A helical minibinder against the urease accessory protein UreF

A protein surface that mixes charged and nonpolar groups sets a binder two tasks. It must cover the nonpolar side chains, and it must offer partners to the polar groups that lose their water in the process. The site considered here, on the urease accessory protein UreF from Bacillota, is such a surface, with methionines and other nonpolar residues lying among aspartates, glutamates and arginines. All structures and effects on binding described below are predicted by computation, and none has been measured at the bench.

The target sequence, which may be one domain of the protein, is: MDNYVLNLLQLCDSTFPTGAFSHSFGLETYIQDGIIFNKETFSKWNKAYIKEQLVYSDGLACRLAYEALENNDMDTIWMLDGMLRAQILARESREGSRIIGERLLTLGNQLYPSSRLTSYVDRIAKGVSYGHPAIAFALISHSLSIPKNTTVMSYLFSSNANLVQNAVRGIPLGQTQGQQLIKESQDFIADAWNLIETLTEDDFGITASGIEISQMRHEVLHIRIFMS

The starting binder, of 86 residues, is: SRRERMKELYYKTAEKLVKINQAHARIVKALYQEAVESGTEEAKAAYRQTLSDFLENSEFIKENIEEFLEKSGDKRILDLLKKYFL

Predicted structure:
């Protein structure tokens, strides 16, 4: 029998520090600029964010970390953690992700202790690892025998649910609209896993650069429109 | 091999960070030109904020590329630093 279901429900519960801060400068900027102003415009952005950025960053890293754990390849775990950090250019997002990852890992090791989790906590305390939530979630999930596909999709779901909550408060949206967005995301999270499954290390981070460049272009475009 | 794959991942990530830095610099230059041409406080404020963000992000990018060089020993990463940050 699959004993991991209750463990997973706990890890993904709203009271557990799972999900990541958006590491994109774009959502708050898009809301302020009136580009994201309702459920439909948020949904379009959210689908693009998951498909074009999260798939190639957190999602792929979570899959690769899970596979490295199956091969007892901890050097790859440490490298992926550092590479995820290097791609979070916004200081606030980088610090927020670090705090969430630290809390997730510390609590996860207290609830489901293992030598690998203890080693990661120690590395973070020594300043030689960052503690990205996607890596922490992969370690905890693997130690609980949660399947790889379930692990990656659960991470994406929790991350997406946090973004939806931010939209509900920031745009704002209604509570029902937030739940509709979460339901709608289930299909494109499944599609995101199918895409992640086909990727290799060569694909790591590719679309994150494209999203960041597009966001910077929006700033320039906004200035030109406003000034003409 | 695993060592070669890790080395390649360090290099490809460094390349992506350089491309992001270059794109950001182009945006700063465009905003400077708009601030000069328009003279408005809105254009000047946008330039100042984007320049500040660029300087901070560029230093972070340089530091990470230096770390990638140290961890990988890949001369191609040294070449990136010399070309784009020195």
């Amino acid at each position: 029998m699959d004993n991991y279901v209750l463990n997973l429900l706990q890890l993904c519960d709203s009271t557990f520090p799972t999900g990541a801060f958006s590491h994109s400068f774009g959502l708050e900027t898009y809301i302020q600029d009136g580009i994201i102003f309702n459920k439909e415009t948020f949904s379009k952005w959210n689908k693009a964010y998951i498909k074009e950025q999260l798939v190639y960053s957190d999602g792929l890293a979570c899959r690769l970390a899970y596979e490295a754990l199956e091969n007892n390849d901890m050097d790859t775990i440490w490298m992926l953690d550092g590479m995820l950090r290097a791609q979070i250019l916004a200081r606030e997002s980088r610090e927020g992700s670090r705090i969430i990852g630290e809390r997730l890992l510390t609590l996860g090791n207290q609830l489901y202790p293992s030598s690998r989790l203890t080693s990661y906590v120690d590395r973070i305390a020594k300043g030689v690892s960052y503690g990205h939530p996607a890596i922490a979630f992969a370690l905890i999930s693997h130690s609980l025998s949660i399947p790889k596909n379930t692990t990656v999709m659960s991470y994406l779901f929790s991350s997406n649910a946090n973004l939806v909550q931010n939209a509900v408060r920031g745009i704002p949206l209604g509570q029902t609209q937030g739940q509709q967005l979460i339901k709608e995301s289930q299909d494109f999270i499944a599609d995101a896993w199918n895409l992640i499954e086909t990727l290799t290390e060569d694909d790591f981070g590719i679309t994150a650069s494209g999203i960041e460049i597009s966001q910077m272009r929006h700033e320039v475009l906004h200035i030109r429109i406003f000034m003409s | 091999s695993r060592r070669e794959r890790m080395k390649e991942l360090y290099y490809k990530t460094a390349e992506k960070l350089v491309k992001i830095n270059q794109a950001h610099a182009r945006i700063v230059k465009a905003l400077y030109q708009e601030a000069v041409e328009s003279g408005t406080e809105e254009a000047k404020a946008a330039y100042r904020q984007t320049l500040s963000d660029f300087l901070e992000n560029s230093e972070f990018i340089k530091e990470n590329i230096e770390e990638f060089l140290e961890k990988s020993g890949d001369k191609r990463i040294l070449d990136l630093l010399k070309k784009y940050f020195l």

The binder meets the target with two helices. On helix 1, R2, R5 and K12 form salt bridges with target D73, E201 and D202, respectively, and K16 hydrogen-bonds to the backbone of target F204. Binder M6, L9 and Y10 gather around target M79, while binder L17 and H24 rest on target A86 and M216. On helix 2, E56 pairs with target R91, and binder F60, I61, N64 and F68 cover the region around target A86 and L89. Each mutant is made from the running best, initially this design, and compared with it.

1. Changing F to H at position 60 raises predicted affinity. On helix 2, the phenylalanine lies against target R85, A86, L89 and R94. Histidine keeps these contacts and adds hydrogen bonds to the backbone of target R85 and A86, so the benefit plausibly comes from a flat ring that can also satisfy polar groups. Binder N64 gains a hydrogen bond to target R85, and binder L17 and N57 now reach target Q87 and L89, respectively. This mutant becomes the running best.

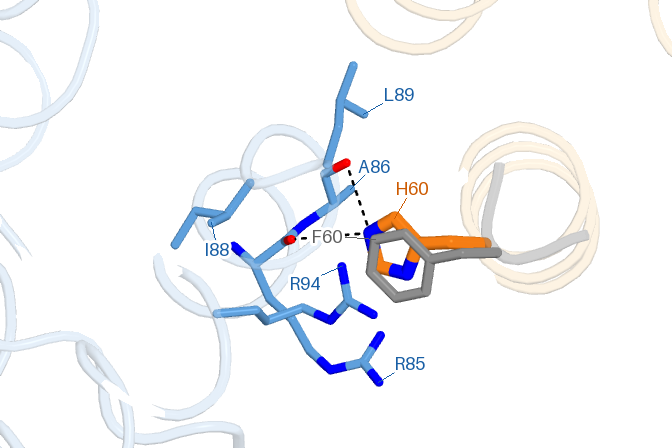
F to H at position 60 among target R85, A86, L89 and R94, with the old side chain gray, the new one orange and target residues blue. Each close-up shows one of several predicted models, with close polar atoms joined by dashes; some don't hold up in repeat predictions, and the text doesn't count them.

2. With K to L at position 16, predicted affinity falls sharply. The lysine on helix 1 donates a hydrogen bond to the backbone of target F204, in a loop, which a leucine side chain cannot do. That loss is a likely cause, although the mutant cannot be placed reliably on the target and its contacts are unknown. The binder keeps K16.

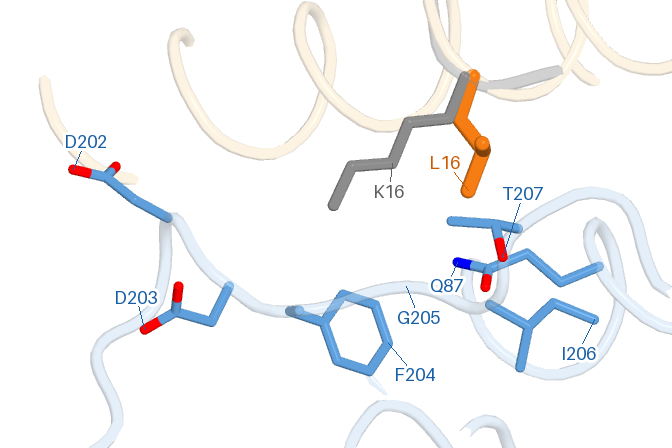
K to L at position 16, with the mutant laid onto the earlier pose beside target D202, F204 and G205.

3. A mutant combining R to Y at position 2 with K to R at position 71 scores level with the running best. Tyrosine replaces the salt bridge to target D73 with a hydrogen bond, and binder R3 takes over the ion pairing. Position 71, previously without a stable contact, now bonds to the backbone of target V128 but brings its positive charge near target R123. Gains and costs may cancel, and neither substitution is carried forward.

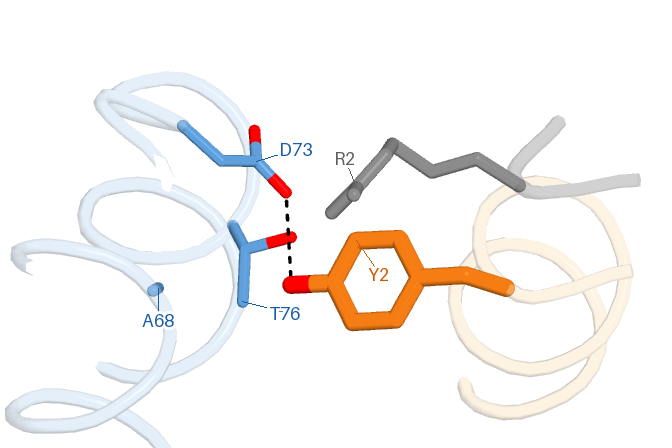
R to Y at position 2, shown with target A68, D73 and T76.

4. Substituting R to E at position 5 is predicted to be severely damaging. The arginine's salt bridge to target E201 disappears, and the glutamate finds no lasting partner, presumably because a negative charge suits this acidic region poorly. The binder shifts, and its R2 now reaches target T76 and E201 without making up the loss. Arginine stays at position 5.

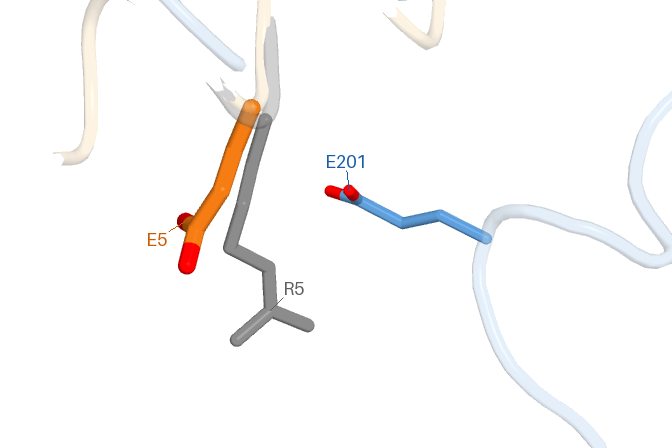
R to E at position 5, shown with target E201.

5. E to R at position 56 brings a large predicted loss. The glutamate on helix 2 lies against target R91 and forms a salt bridge with it. Arginine would set two positive charges face to face, but this repulsion is only an inference, since the modelling yields no dependable arrangement for the mutant. The running best is unchanged.

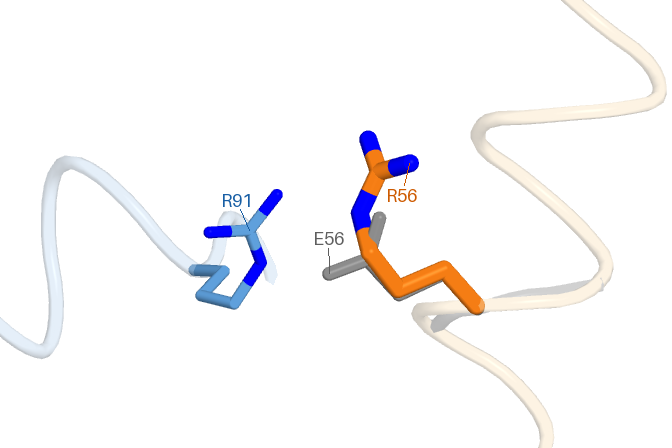
E to R at position 56, with the mutant superimposed on the earlier pose near target R91.

6. When L to F at position 31 accompanies D to E at position 53, predicted affinity decreases steeply. The phenylalanine keeps the leucine's contact with target V220 and extends to target I223, while position 53 gives up only a glancing contact with target M216. These small differences do not explain so large a decrease, and neither substitution can be blamed alone. Both are discarded.

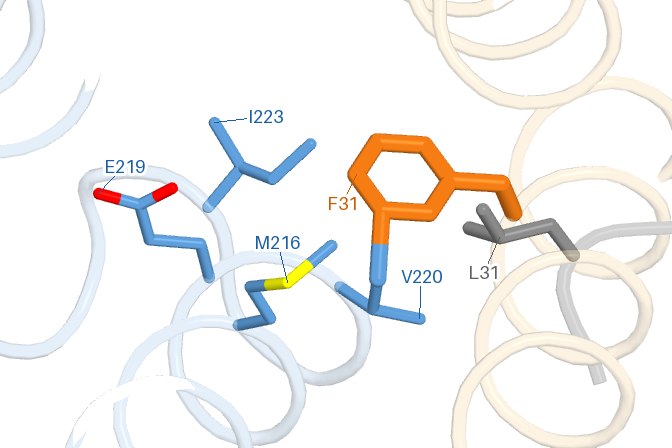
L to F at position 31, shown with target M216, E219, V220 and I223.

7. Together, R to N at position 2 and A to R at position 43 give a predicted gain. Asparagine surrenders the salt bridge and merely brushes target D73 and T76. The new arginine on helix 2 grazes target E219, whereas alanine has no stable contact. Elsewhere, binder R5 gains a hydrogen bond to target T76, and binder H60 gains bonds to target R94 and the backbone of target I88. The benefit may lie in these indirect adjustments, but it cannot be assigned to either substitution. Both enter the running best.

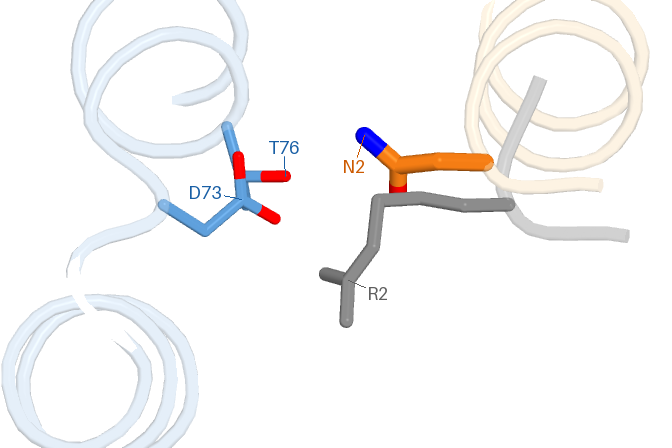
R to N at position 2, shown with target D73 and T76.

8. The mutant carrying I to K at position 27 and E to Q at position 34 scores below the running best. Isoleucine on helix 1 touches both M216 and V220 of the target, whereas lysine retains only the methionine. Position 34 has no persistent partner in either form. A charged side chain probably covers this nonpolar patch less well, though the two substitutions are not tested separately. Neither is retained.

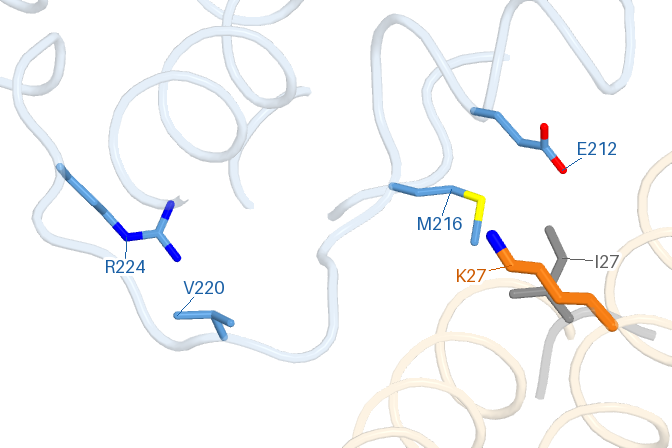
I to K at position 27, shown with target E212, M216, V220 and R224.

9. Predicted affinity falls greatly on changing L to R at position 17. The leucine sits against target A86 and Q87, near the middle of the interface. No trustworthy pose emerges for the mutant, but a long, charged side chain would plausibly be hard to fit there and costly to strip of water. The leucine remains.

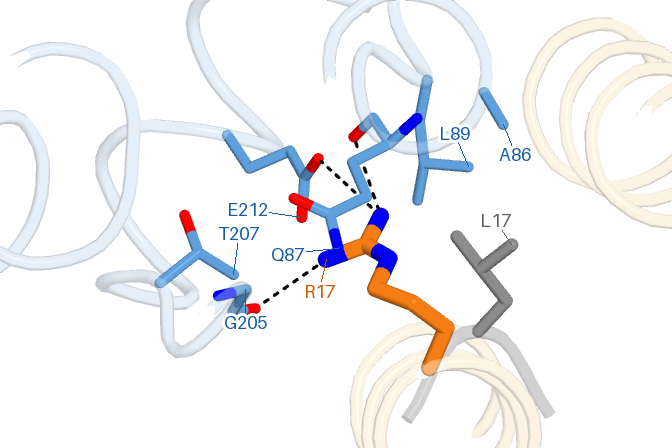
L to R at position 17, with the mutant laid onto the earlier pose beside target A86, Q87 and L89.

10. H to F at position 24 decreases predicted affinity. Histidine on helix 1 rests on target M216, while phenylalanine makes only a marginal contact with target Q215. The pose shifts, separating binder Q49 from target R217 and breaking the hydrogen bond between binder H60 and target R94. The larger, nonpolar ring seems to disturb how the binder is seated, and it is not adopted.

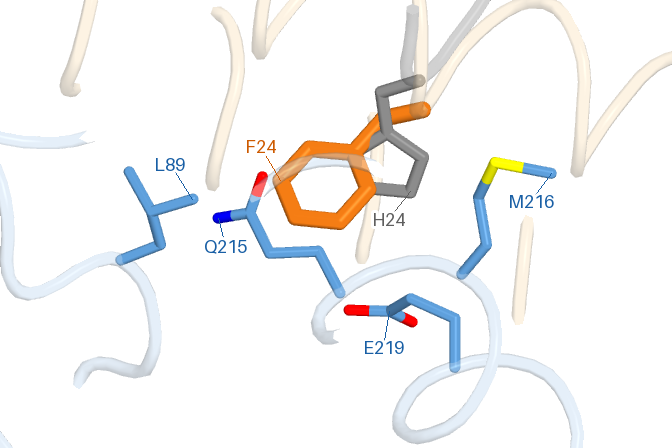
H to F at position 24, shown with target L89, Q215, M216 and E219.

11. Pairing R to N at position 5 with F to M at position 68 is predicted to be tolerated, with no clear change. The arginine's links to target D73, T76 and E201 are lost, as is the phenylalanine's packing against target M83 and A86, and neither replacement holds a contact. The binder adopts a different pose, however, so this does not show that the old contacts are dispensable in the original one. The running best stays as it is.

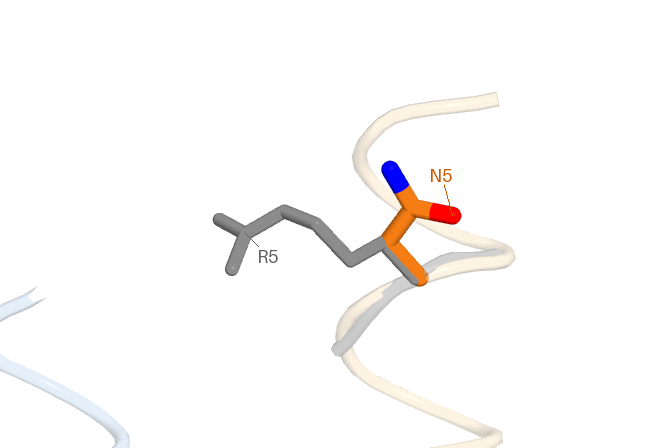
R to N at position 5, with the old binder laid onto the new pose and no target residue close enough to be drawn.

12. With R to K at position 5, the mutant scores far below the running best. Lysine preserves the charge, yet keeps neither the salt bridges to target D73 and E201 nor the hydrogen bond to target T76. Binder I27, Q49 and H60 also lose contacts. In this pose, arginine's broad guanidinium group appears to span partners that a single amine cannot, a need that the asparagine mutant may escape by sitting differently. Binder R5 is kept.

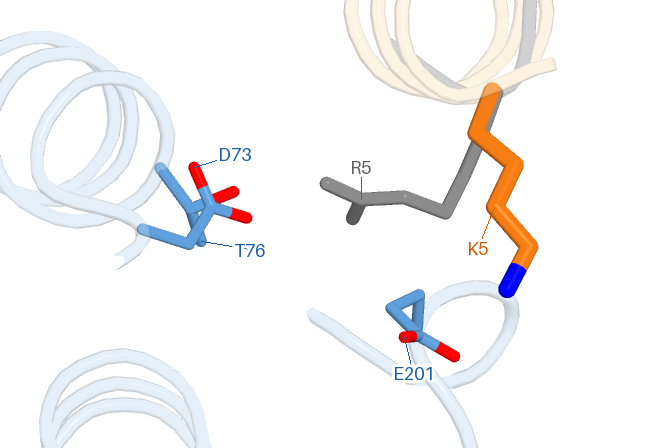
R to K at position 5, shown with target D73, T76 and E201.

13. E to F at position 67 is predicted to be damaging. The glutamate on helix 2 forms a salt bridge with target R85, which the phenylalanine hardly reaches. Packing of binder L9 on target M83 and of binder I20 on target I211 also disappears. An aromatic ring can stack on arginine, but here it seems a poor exchange for the ion pair, and the glutamate is retained.

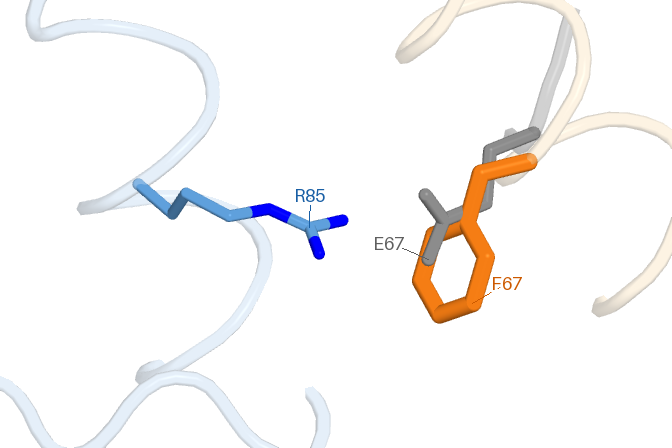
E to F at position 67, shown with target R85.

14. Predicted affinity increases with T to F at position 13. Threonine on helix 1 contacts only target M83, whereas phenylalanine spans target M83, Q87 and F204. The ring probably buries nonpolar surface that the small side chain leaves open, outweighing the lost contacts of binder L9 with target M83 and binder I27 with target M216. This mutant becomes the running best.

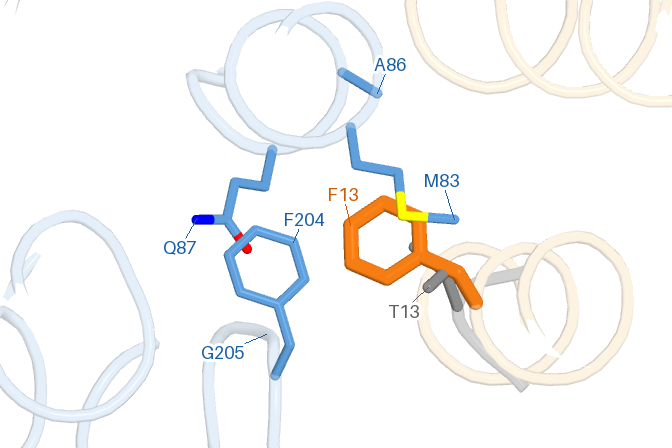
T to F at position 13, shown with target M83, Q87 and F204.

15. M to I at position 6 leaves predicted affinity essentially unchanged. Both side chains lie against target D75 and M79, suggesting that either nonpolar shape serves at this point on helix 1. A new hydrogen bond from binder N2 to target D73 brings no evident advantage, and the methionine stays.

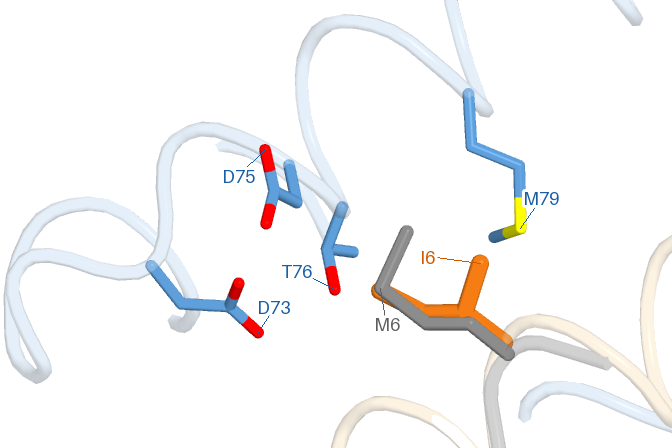
M to I at position 6, shown with target D73, D75, T76 and M79.

16. Changing E to D at position 56 produces neither a clear predicted gain nor a loss. The shorter aspartate only skims target R91, without the glutamate's salt bridge. Taken with the arginine mutant at this position, this suggests that a compatible charge matters more than an exact ion pair. The substitution is not carried forward.

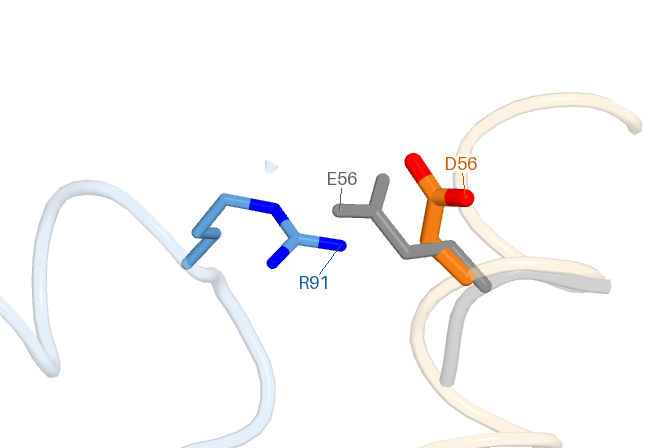
E to D at position 56, shown with target R91.

The best design overall is mutant 14, whose predicted affinity is far above that of the starting binder and whose interface is modelled with confidence. It carries R to N at position 2, T to F at position 13, A to R at position 43 and F to H at position 60.

Its sequence is: SNRERMKELYYKFAEKLVKINQAHARIVKALYQEAVESGTEERKAAYRQTLSDFLENSEHIKENIEEFLEKSGDKRILDLLKKYFL

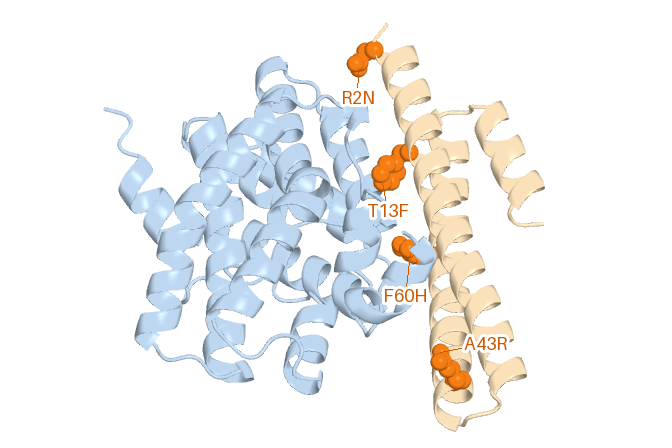
The whole final complex, with the target pale blue, the binder pale orange and the side chains that differ from the start as orange spheres.

Against this target, the predictions favor a nonpolar center bordered by well-matched polar groups. Binder positions 6, 9, 10, 13 and 17 cover target M79, M83, A86 and F204, with phenylalanine preferred to threonine at 13, leucine to arginine at 17, and methionine or isoleucine acceptable at 6. At binder position 60 they favor histidine, which both packs and hydrogen-bonds to the target backbone. The binder's N2 and R43 are supported only as a pair.

Around that center, the favored binder presents R5 to target D73, T76 and E201, and its K12 and K16 to the target loop containing D202 and F204. Acidic side chains at binder positions 56 and 67 face target R91 and R85, respectively. The predictions argue against reversing the charge at binder position 5 or 56, treating lysine as equivalent to arginine at 5, and placing a charge at 17. They also discourage adding hydrophobicity indiscriminately, since leucine at 16 and phenylalanine at 24 or 67 each lower predicted affinity.